Interviewer: The target is a DUF1801 domain-containing protein from the Terrabacteria group: MASANKTHATDASVAEFLDGIADPIARDDARHLCAIMGTITGEPATMWGTSIVGFGRRTYRYASGHSGETALIGFSPRTTALALYLTLDFEAETATLAQLGPHRVGKGCLYIKRLAKVDDAALTELVTRSVSAAHALGNS

The starting nanobody, numbered sequentially along its chain, is: QLQLVESGGGLVQAGGSMRLSCAASGSISNYVMGWHRQAPGKQRELVAAIGPRGTVYDDSVKGRFTISRDNTKNTVYLQMNSLKVEDTAVYYCARLDGVETYGVYWGQGTQVTVSS

Predicted complex (target, then binder):
């Protein structure tokens, strides 16, 4: 029992979580991101912790011998941006990120303020490659 | 409970064509509908999807497969041309519930076998 993982899948309603987003533009963007990630994974949306919408599952194992679950892909709507949790080498994605439009990157995260400002095809490619990369980690 | 029933699968020679149908027991209007496939020993993967913002195709099928729908018949189609042996898989129809539960409804699948 007892995973060291701070974020776990829950039974909380994704619909209620998204309905609680006060900014209607941010709320519509979050719903669109659910459509993109749900379409590409073919997985239902599930709440992870209190603020992450995740799709799919994979098991990982620490060197210590502990194991946990994580979503294949997910996002969290934040006050000023959507944080996308992607399994990507962002340095290898330079060309696609250049086509994407306004964004910032961090460790494992892509931040987008408004989906209307980014290229849907580039976003879809990033999500697709992230899902493929996440599956490959489960196979190793 | 929404039900999705795939039909039209079977055996076909490489280079041939096949059309899959997915009949839904309820409305498909305003939903994302998709075809996924799973080959033996592989992960299920997206083939094509159709929704309010347009269509998406996996790169391996672009130019060969076409997704379409008839909202009055609650039916989604996948026209598959120039079939290859690597297209052999069980094909599943899906509808995303993007309003109430953000869940996914799946059909039982139809086998497509492409022989060389």
């Amino acid at each position: 029992m007892a995973s060291a993982n701070k974020t776990h899948a829950t039974d909380a309603s994704v619909a209620e979580f998204l309905d609680g987003i006060a900014d209607p533009i941010a709320r519509d963007d979050a719903r669109h991101l659910c459509a993109i990630m749900g379409t590409i994974t073919g997985e239902p949306a599930t709440m992870w912790g209190t603020s992450i919408v995740g799709f799919g599952r994979r098991t990982y194992r620490y060197a210590s011998g502990h194991s946990g679950e994580t979503a294949l892909i997910g996002f969290s709507p934040r006050t000023t941006a959507l944080a996308l949790y992607l399994t990507l080498d962002f340095e290898a994605e330079t060309a696609t990120l250049a086509q994407l439009g306004p964004h910032r990157v961090g460790k494992g995260c892509l931040y987008i303020k408004r989906l209307a400002k980014v290229d849907d095809a580039a976003l879809t490619e990033l999500v697709t490659r992230s899902v493929s990369a996440a599956h490959a980690l489960g196979n190793s | 409970q929404l039900q999705l029933v795939e039909s039209g699968g079977g055996l076909v020679q490489a280079g041939g064509s096949m059309r899959l149908s997915c009949a839904a027991s309820g409305s498909i209007s305003n939903y994302v509908m998709g075809w996924h496939r799973q080959a033996p020993g592989k992960q299920r993967e997206l083939v094509a999807a159709i929704g309010p913002r347009g269509t998406v195709y996996d790169d391996s099928v672009k130019g060969r497969f076409t997704i379409s729908r008839d909202n009055t018949k609650n039916t989604v189609y996948l026209q598959m041309n120039s079939l290859k042996v690597e297209d052999t898989a069980v094909y599943y129809c899906a509808r995303l519930d993007g309003v109430e539960t953000y869940g996914v409804y799946w059909g039982q699948g139809t086998q497509v076998t492409v022989s060389s």

Designer: Every structure and binding outcome here comes from prediction, not measurement.

Interviewer: Is the binder improved by isoleucine in place of Thr101, in CDR3?

Designer: It appears not; predicted binding worsens sharply. Thr101 has no consistent contact with the target, yet the mutant cannot be placed reliably against it. The contacts don't explain this, though the loop's shape may be affected. The starting design remains our template.

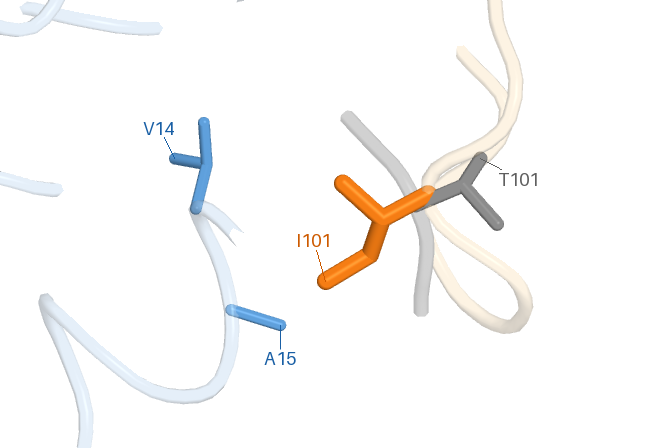
Isoleucine (orange) in place of Thr101 (gray), overlaid on the template's pose, with target Val14 and Ala15 in blue. Dashes in these pictures mark polar contacts in a single prediction; a bond that most other predictions lack is treated as absent in the text.

Interviewer: Do alanine in place of Leu96 and threonine in place of Val99, both in CDR3, tend to improve or spoil binding?

Designer: They improve it greatly in the prediction. Leu96 rests against Gly38 and Thr39 on a target helix. Ala96 keeps both contacts, adds target Ala35 and makes a backbone hydrogen bond to Thr39. Binder Val32 gains its own backbone bond to Thr39 and meets target Ile36, although a few contacts elsewhere disappear. Position 99 loses only a faint touch on target Ala15. The smaller alanine probably lets the helix sit closer, but the two effects cannot be separated. Both mutations enter the template.

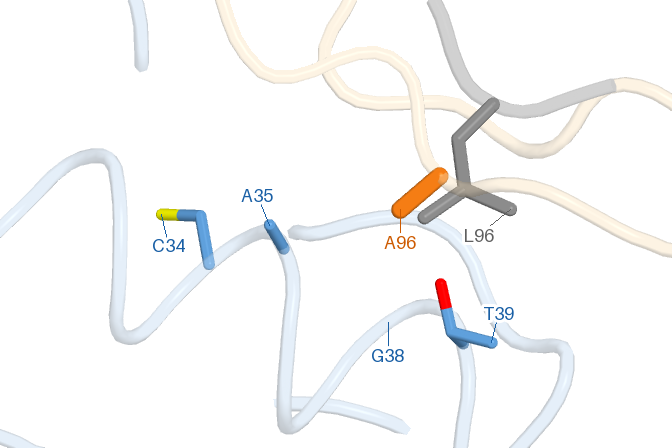
Alanine in place of Leu96, with target Cys34, Ala35, Gly38 and Thr39.

Interviewer: With tyrosine in place of Ala94 and serine in place of Val104, which way does binding move?

Designer: Steeply downward, as modelled. In the template's CDR3, Ala94 grazes target Thr39 and Val104 lies against target Gly42 and Glu43. The mutant has no dependable bound arrangement. Tyrosine may crowd the site, serine may give up useful packing, or both.

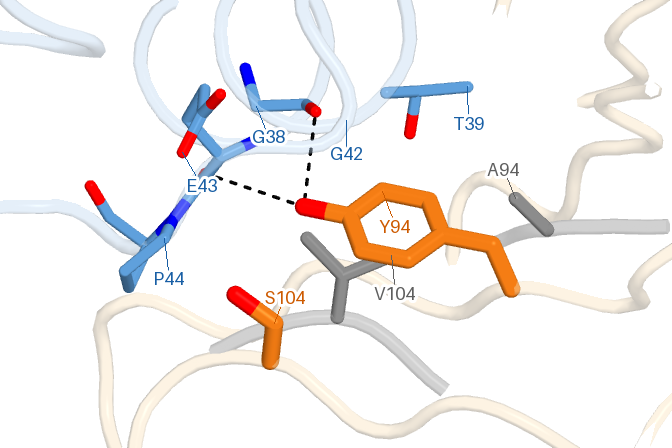
Tyrosine in place of Ala94 and serine in place of Val104, with target Thr39, Gly42 and Glu43.

Interviewer: Is the binder improved by alanine in place of Val56, in CDR2, with phenylalanine in place of Tyr102, in CDR3?

Designer: It appears not; predicted binding is about the same. Position 56 keeps target Thr124 and trades Glu125 for Thr128. Phe102 loses tyrosine's packing and hydrogen bond with target Arg31, but still sits against Val14, Ala15, Leu18 and Cys34 and bonds backbone to backbone with Ala45. That suggests the ring matters more than its hydroxyl. Neither mutation is kept.

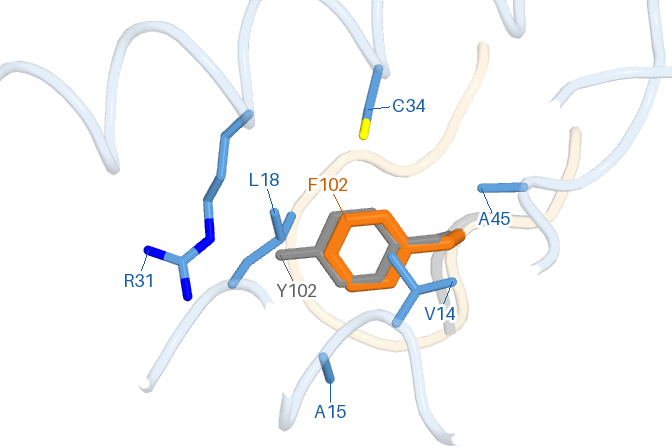
Phenylalanine in place of Tyr102, with target Val14, Leu18, Arg31 and Cys34.

Interviewer: Does glycine in place of Arg95, in CDR3, help or spoil binding?

Designer: It seems to do neither in the model. Either residue only brushes target Thr39, so the arginine probably contributes little. Binder Val32 and Val104 pick up packing while Ala96 loses some. The template keeps Arg95.

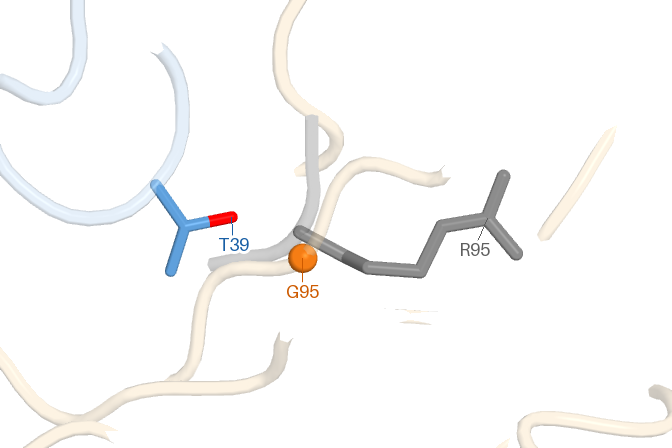
Glycine in place of Arg95, with target Thr39.

Interviewer: For serine in place of Ala96, what is the direction of any change?

Designer: Downward: predicted binding deteriorates. Serine keeps the backbone bond to target Thr39 and the contact with Ala35, but no longer packs against Gly38 and Thr39. A polar hydroxyl seems to suit this close approach less well than a plain methyl group. Ala96 stays.

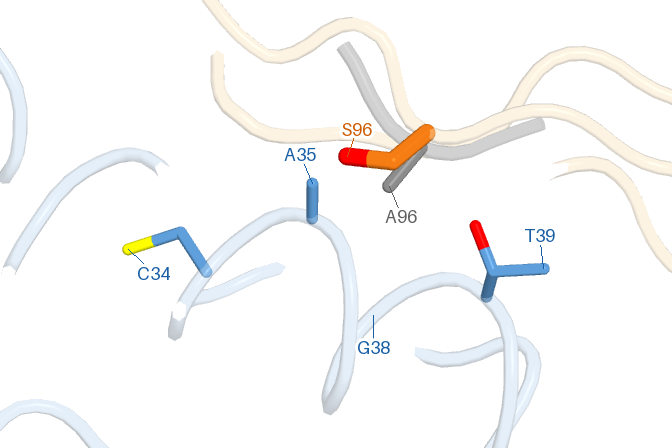
Serine in place of Ala96, with target Ala35, Gly38 and Thr39.

Interviewer: Is the binder improved by glycine in place of Pro52 and asparagine in place of Asp58?

Designer: Apparently not; computed binding hardly changes. Neither original CDR2 residue holds a stable contact, which may explain the tolerance. Gly52 just reaches target Asp120, binder Arg53 stops packing there, and Asn58 stays unengaged. The template is unchanged.

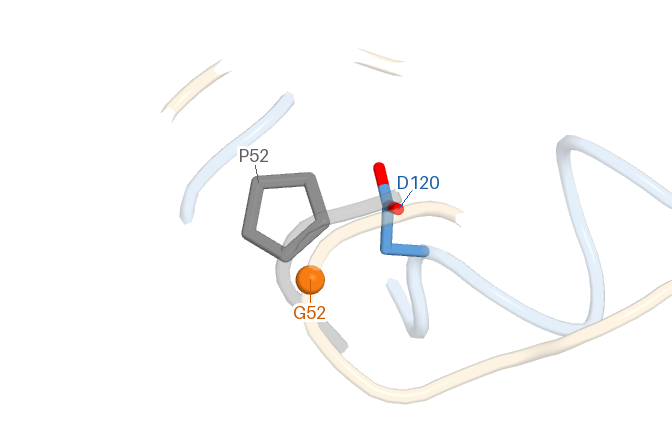
Glycine in place of Pro52, with target Asp120.

Interviewer: Does valine in place of Tyr102 tend to improve or spoil binding?

Designer: It is predicted to spoil it badly. Tyrosine spans the target's nonpolar patch of Val14, Ala15, Leu18 and Cys34. Valine merely skims target Pro44, and even the backbone bond to Ala45 goes. It is probably too short to anchor the loop, so Tyr102 stays.

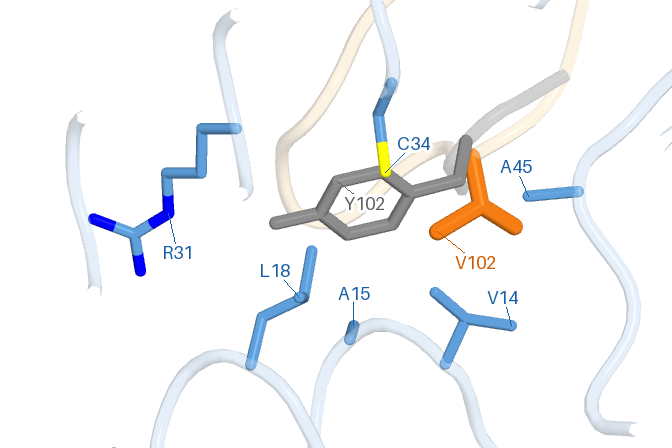
Valine in place of Tyr102, with target Val14, Leu18, Cys34 and Ala45.

Interviewer: And which direction for asparagine in place of Tyr102?

Designer: Far downward in the prediction. Asparagine keeps target Val14 and the backbone bond to Ala45, but loses Ala15, Leu18, Arg31 and Cys34. Binder Thr99 now meets target Arg31, apparently without compensating. A short polar side chain seems a poor match for this patch, and it is not kept.

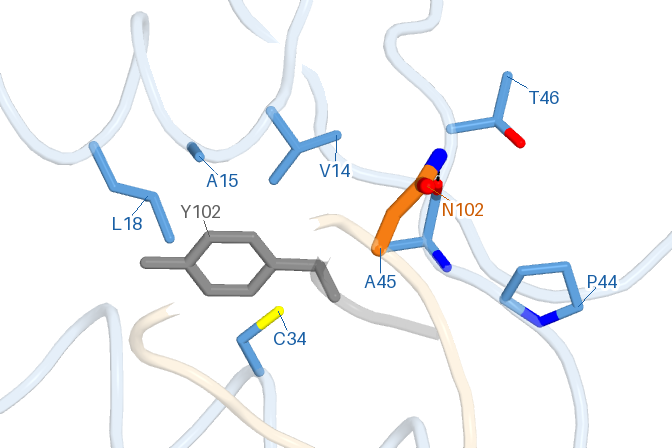
Asparagine in place of Tyr102, with target Val14, Leu18, Pro44 and Ala45.

Interviewer: Is the binder improved by isoleucine in place of Gly103 and histidine in place of Val104?

Designer: It appears not; modelled binding is much worse. Gly103 lightly touches target Pro44, next to where binder Val104 meets the same target loop. No trustworthy complex emerges for the mutant. Added bulk may crowd that loop or distort CDR3, but neither mutation can be blamed alone. Both are dropped.

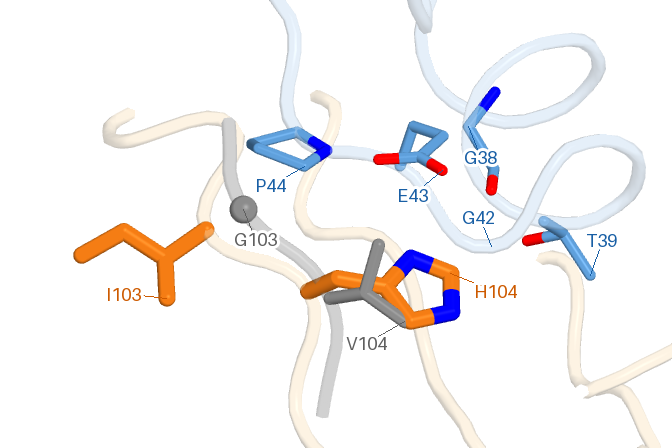
Isoleucine in place of Gly103 and histidine in place of Val104, with target Gly42, Glu43 and Pro44.

Interviewer: Does leucine in place of Tyr102 help or harm binding?

Designer: It is expected to harm it severely. Leucine retains the nonpolar contacts and the backbone bond to target Ala45 while losing Arg31, just as phenylalanine does, so the local contacts don't explain the difference. Elsewhere, a salt bridge from binder Lys62 to target Glu125 disappears, and one from binder Arg44 to target Glu43 forms. A flat aromatic ring may simply fit better. Tyr102 remains.

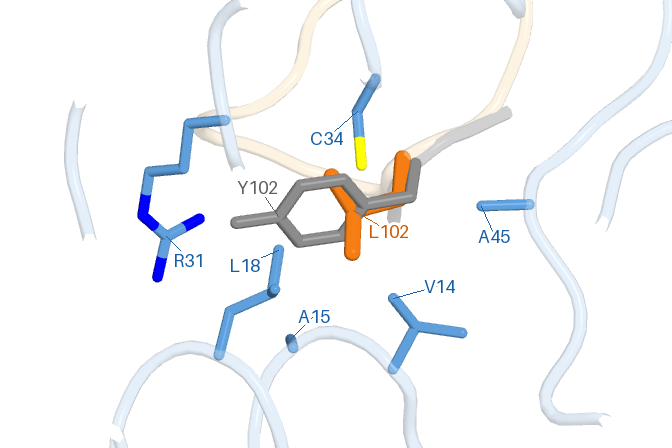
Leucine in place of Tyr102, with target Val14, Leu18, Arg31 and Cys34.

Interviewer: Which way does binding go with histidine in place of Met33, in CDR1, and serine in place of Ala96?

Designer: Sharply downward, by prediction. Position 33 only grazes target Thr39 before and after. Ser96 gains a hydrogen bond to the backbone of target Cys34 but loses packing against Thr39. The drop exceeds that of serine alone, which suggests histidine adds harm, perhaps within the nanobody itself. Neither is retained.

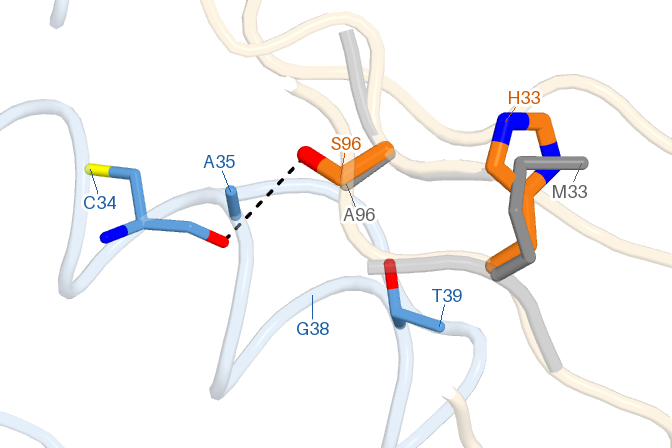
Histidine in place of Met33 and serine in place of Ala96, with target Cys34, Ala35, Gly38 and Thr39.

Interviewer: Is the binder improved by lysine in place of Arg53, in CDR2, with phenylalanine in place of Tyr102?

Designer: It appears not; predicted binding stays level. Lysine gives up arginine's contact with target Asp120, and phenylalanine again covers the nonpolar patch without target Arg31. Both lost contacts look dispensable in this pairing. The template stands.

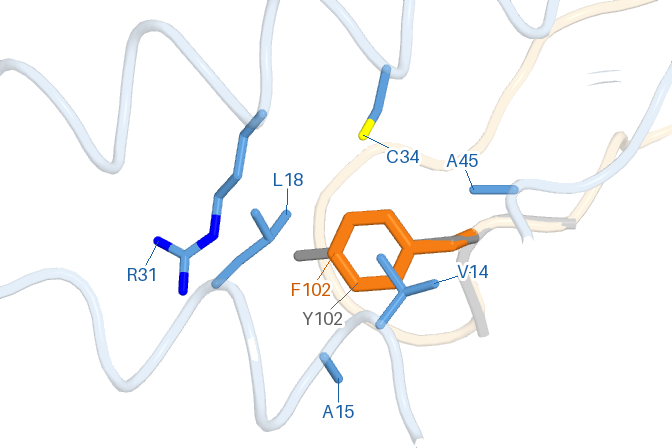
Phenylalanine in place of Tyr102, with target Ala15, Leu18, Arg31 and Ala45.

Interviewer: Do leucine in place of Arg53 and glutamate in place of Val104 improve or spoil binding?

Designer: They spoil it heavily in the model, leaving no reliable placement on the target. Leucine removes a positive charge beside target Asp120, while glutamate puts a negative one where valine meets target Gly42 and Glu43. Either could be unfavorable near these acidic residues. Both are discarded.

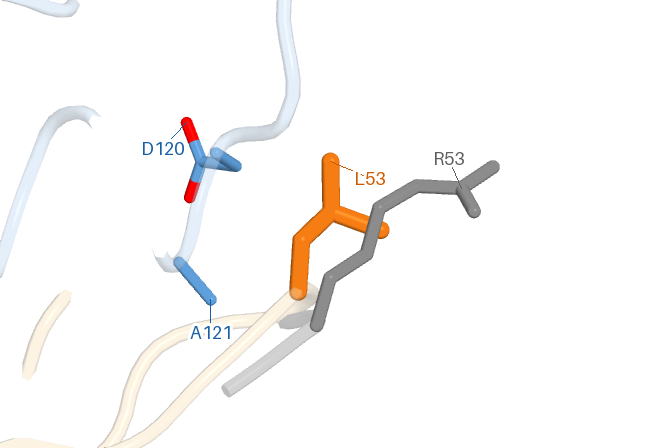
Leucine in place of Arg53, overlaid on the template's pose, with target Asp120 and Ala121.

Interviewer: For leucine in place of Val56, which way does binding shift?

Designer: Downward: computed binding deteriorates greatly. Leucine keeps valine's contacts with target Thr124 and Glu125 and adds Thr128. However, binder Lys62 loses its salt bridge to target Glu125, along with its like-charge approach to Arg129. The longer side chain may shift this edge of the interface, though that is uncertain. Val56 stays.

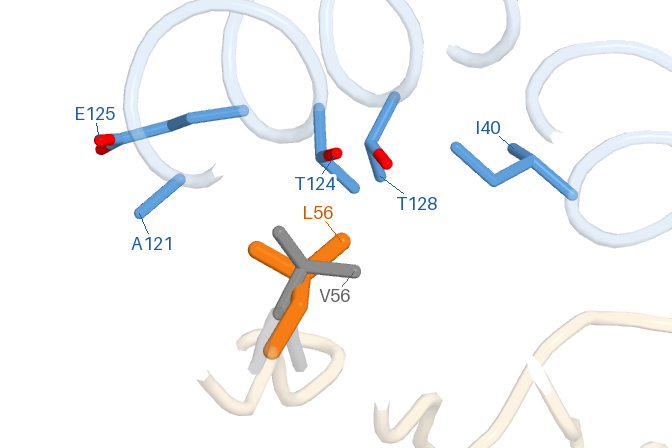
Leucine in place of Val56, with target Thr124, Glu125 and Thr128.

Interviewer: Is the binder improved by phenylalanine in place of Gly54, in CDR2?

Designer: It appears so; predicted binding improves. Glycine scarcely reaches target Ala121, whereas phenylalanine lies against Asp120, Ala121 and Thr124. The ring probably covers helix surface that glycine leaves open. Binder Arg44 also gains a salt bridge to target Glu43. Phe54 joins the template.

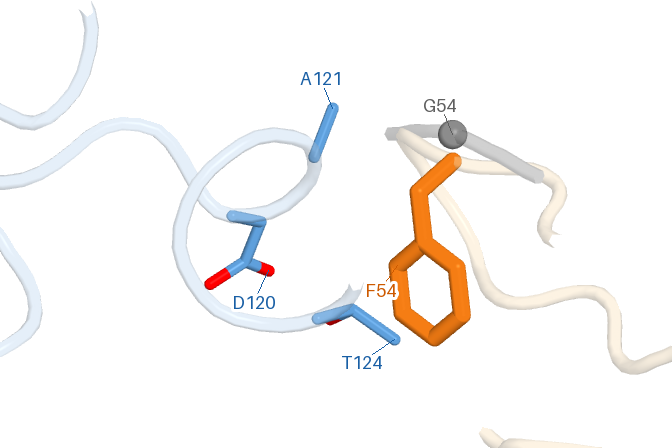
Phenylalanine in place of Gly54, with target Asp120, Ala121 and Thr124.

Interviewer: Which design is best overall?

Designer: The one carrying Phe54, Ala96 and Thr99. It has a confidently modelled interface and is predicted to bind far better than the start: QLQLVESGGGLVQAGGSMRLSCAASGSISNYVMGWHRQAPGKQRELVAAIGPRFTVYDDSVKGRFTISRDNTKNTVYLQMNSLKVEDTAVYYCARADGTETYGVYWGQGTQVTVSS

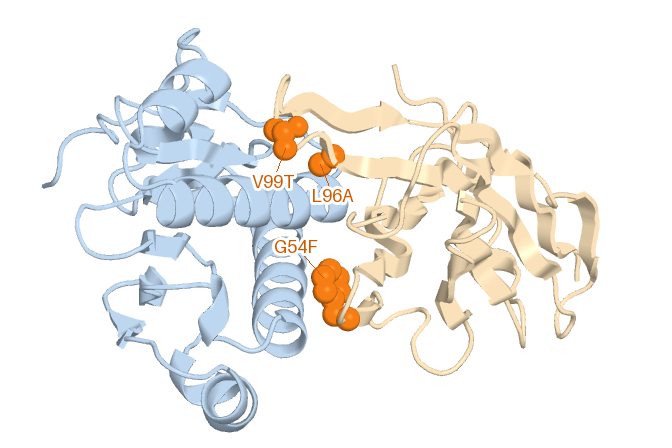
The final complex, with the target pale blue, the binder pale orange and side chains that differ from the start as orange spheres.

Interviewer: What does this target want from a binder?

Designer: The predictions favor a close fit around target Thr39, with a small nonpolar alanine at binder position 96 and hydrogen bonds from binder Val32, His36 and Ala96. They favor an aromatic ring on each side: tyrosine or phenylalanine at 102 for the target's Val14 and Leu18 patch, and phenylalanine at 54 for its Asp120 to Thr124 stretch. Binder Val104, Trp106 and Arg44 hold the target loop at Gly42 and Glu43.

They disfavor nonaromatic residues at binder position 102, serine at 96, leucine at 56 and isoleucine at 101. Val104 also looks worth keeping, since every mutant replacing it fares much worse in the predictions, although each carries a second mutation.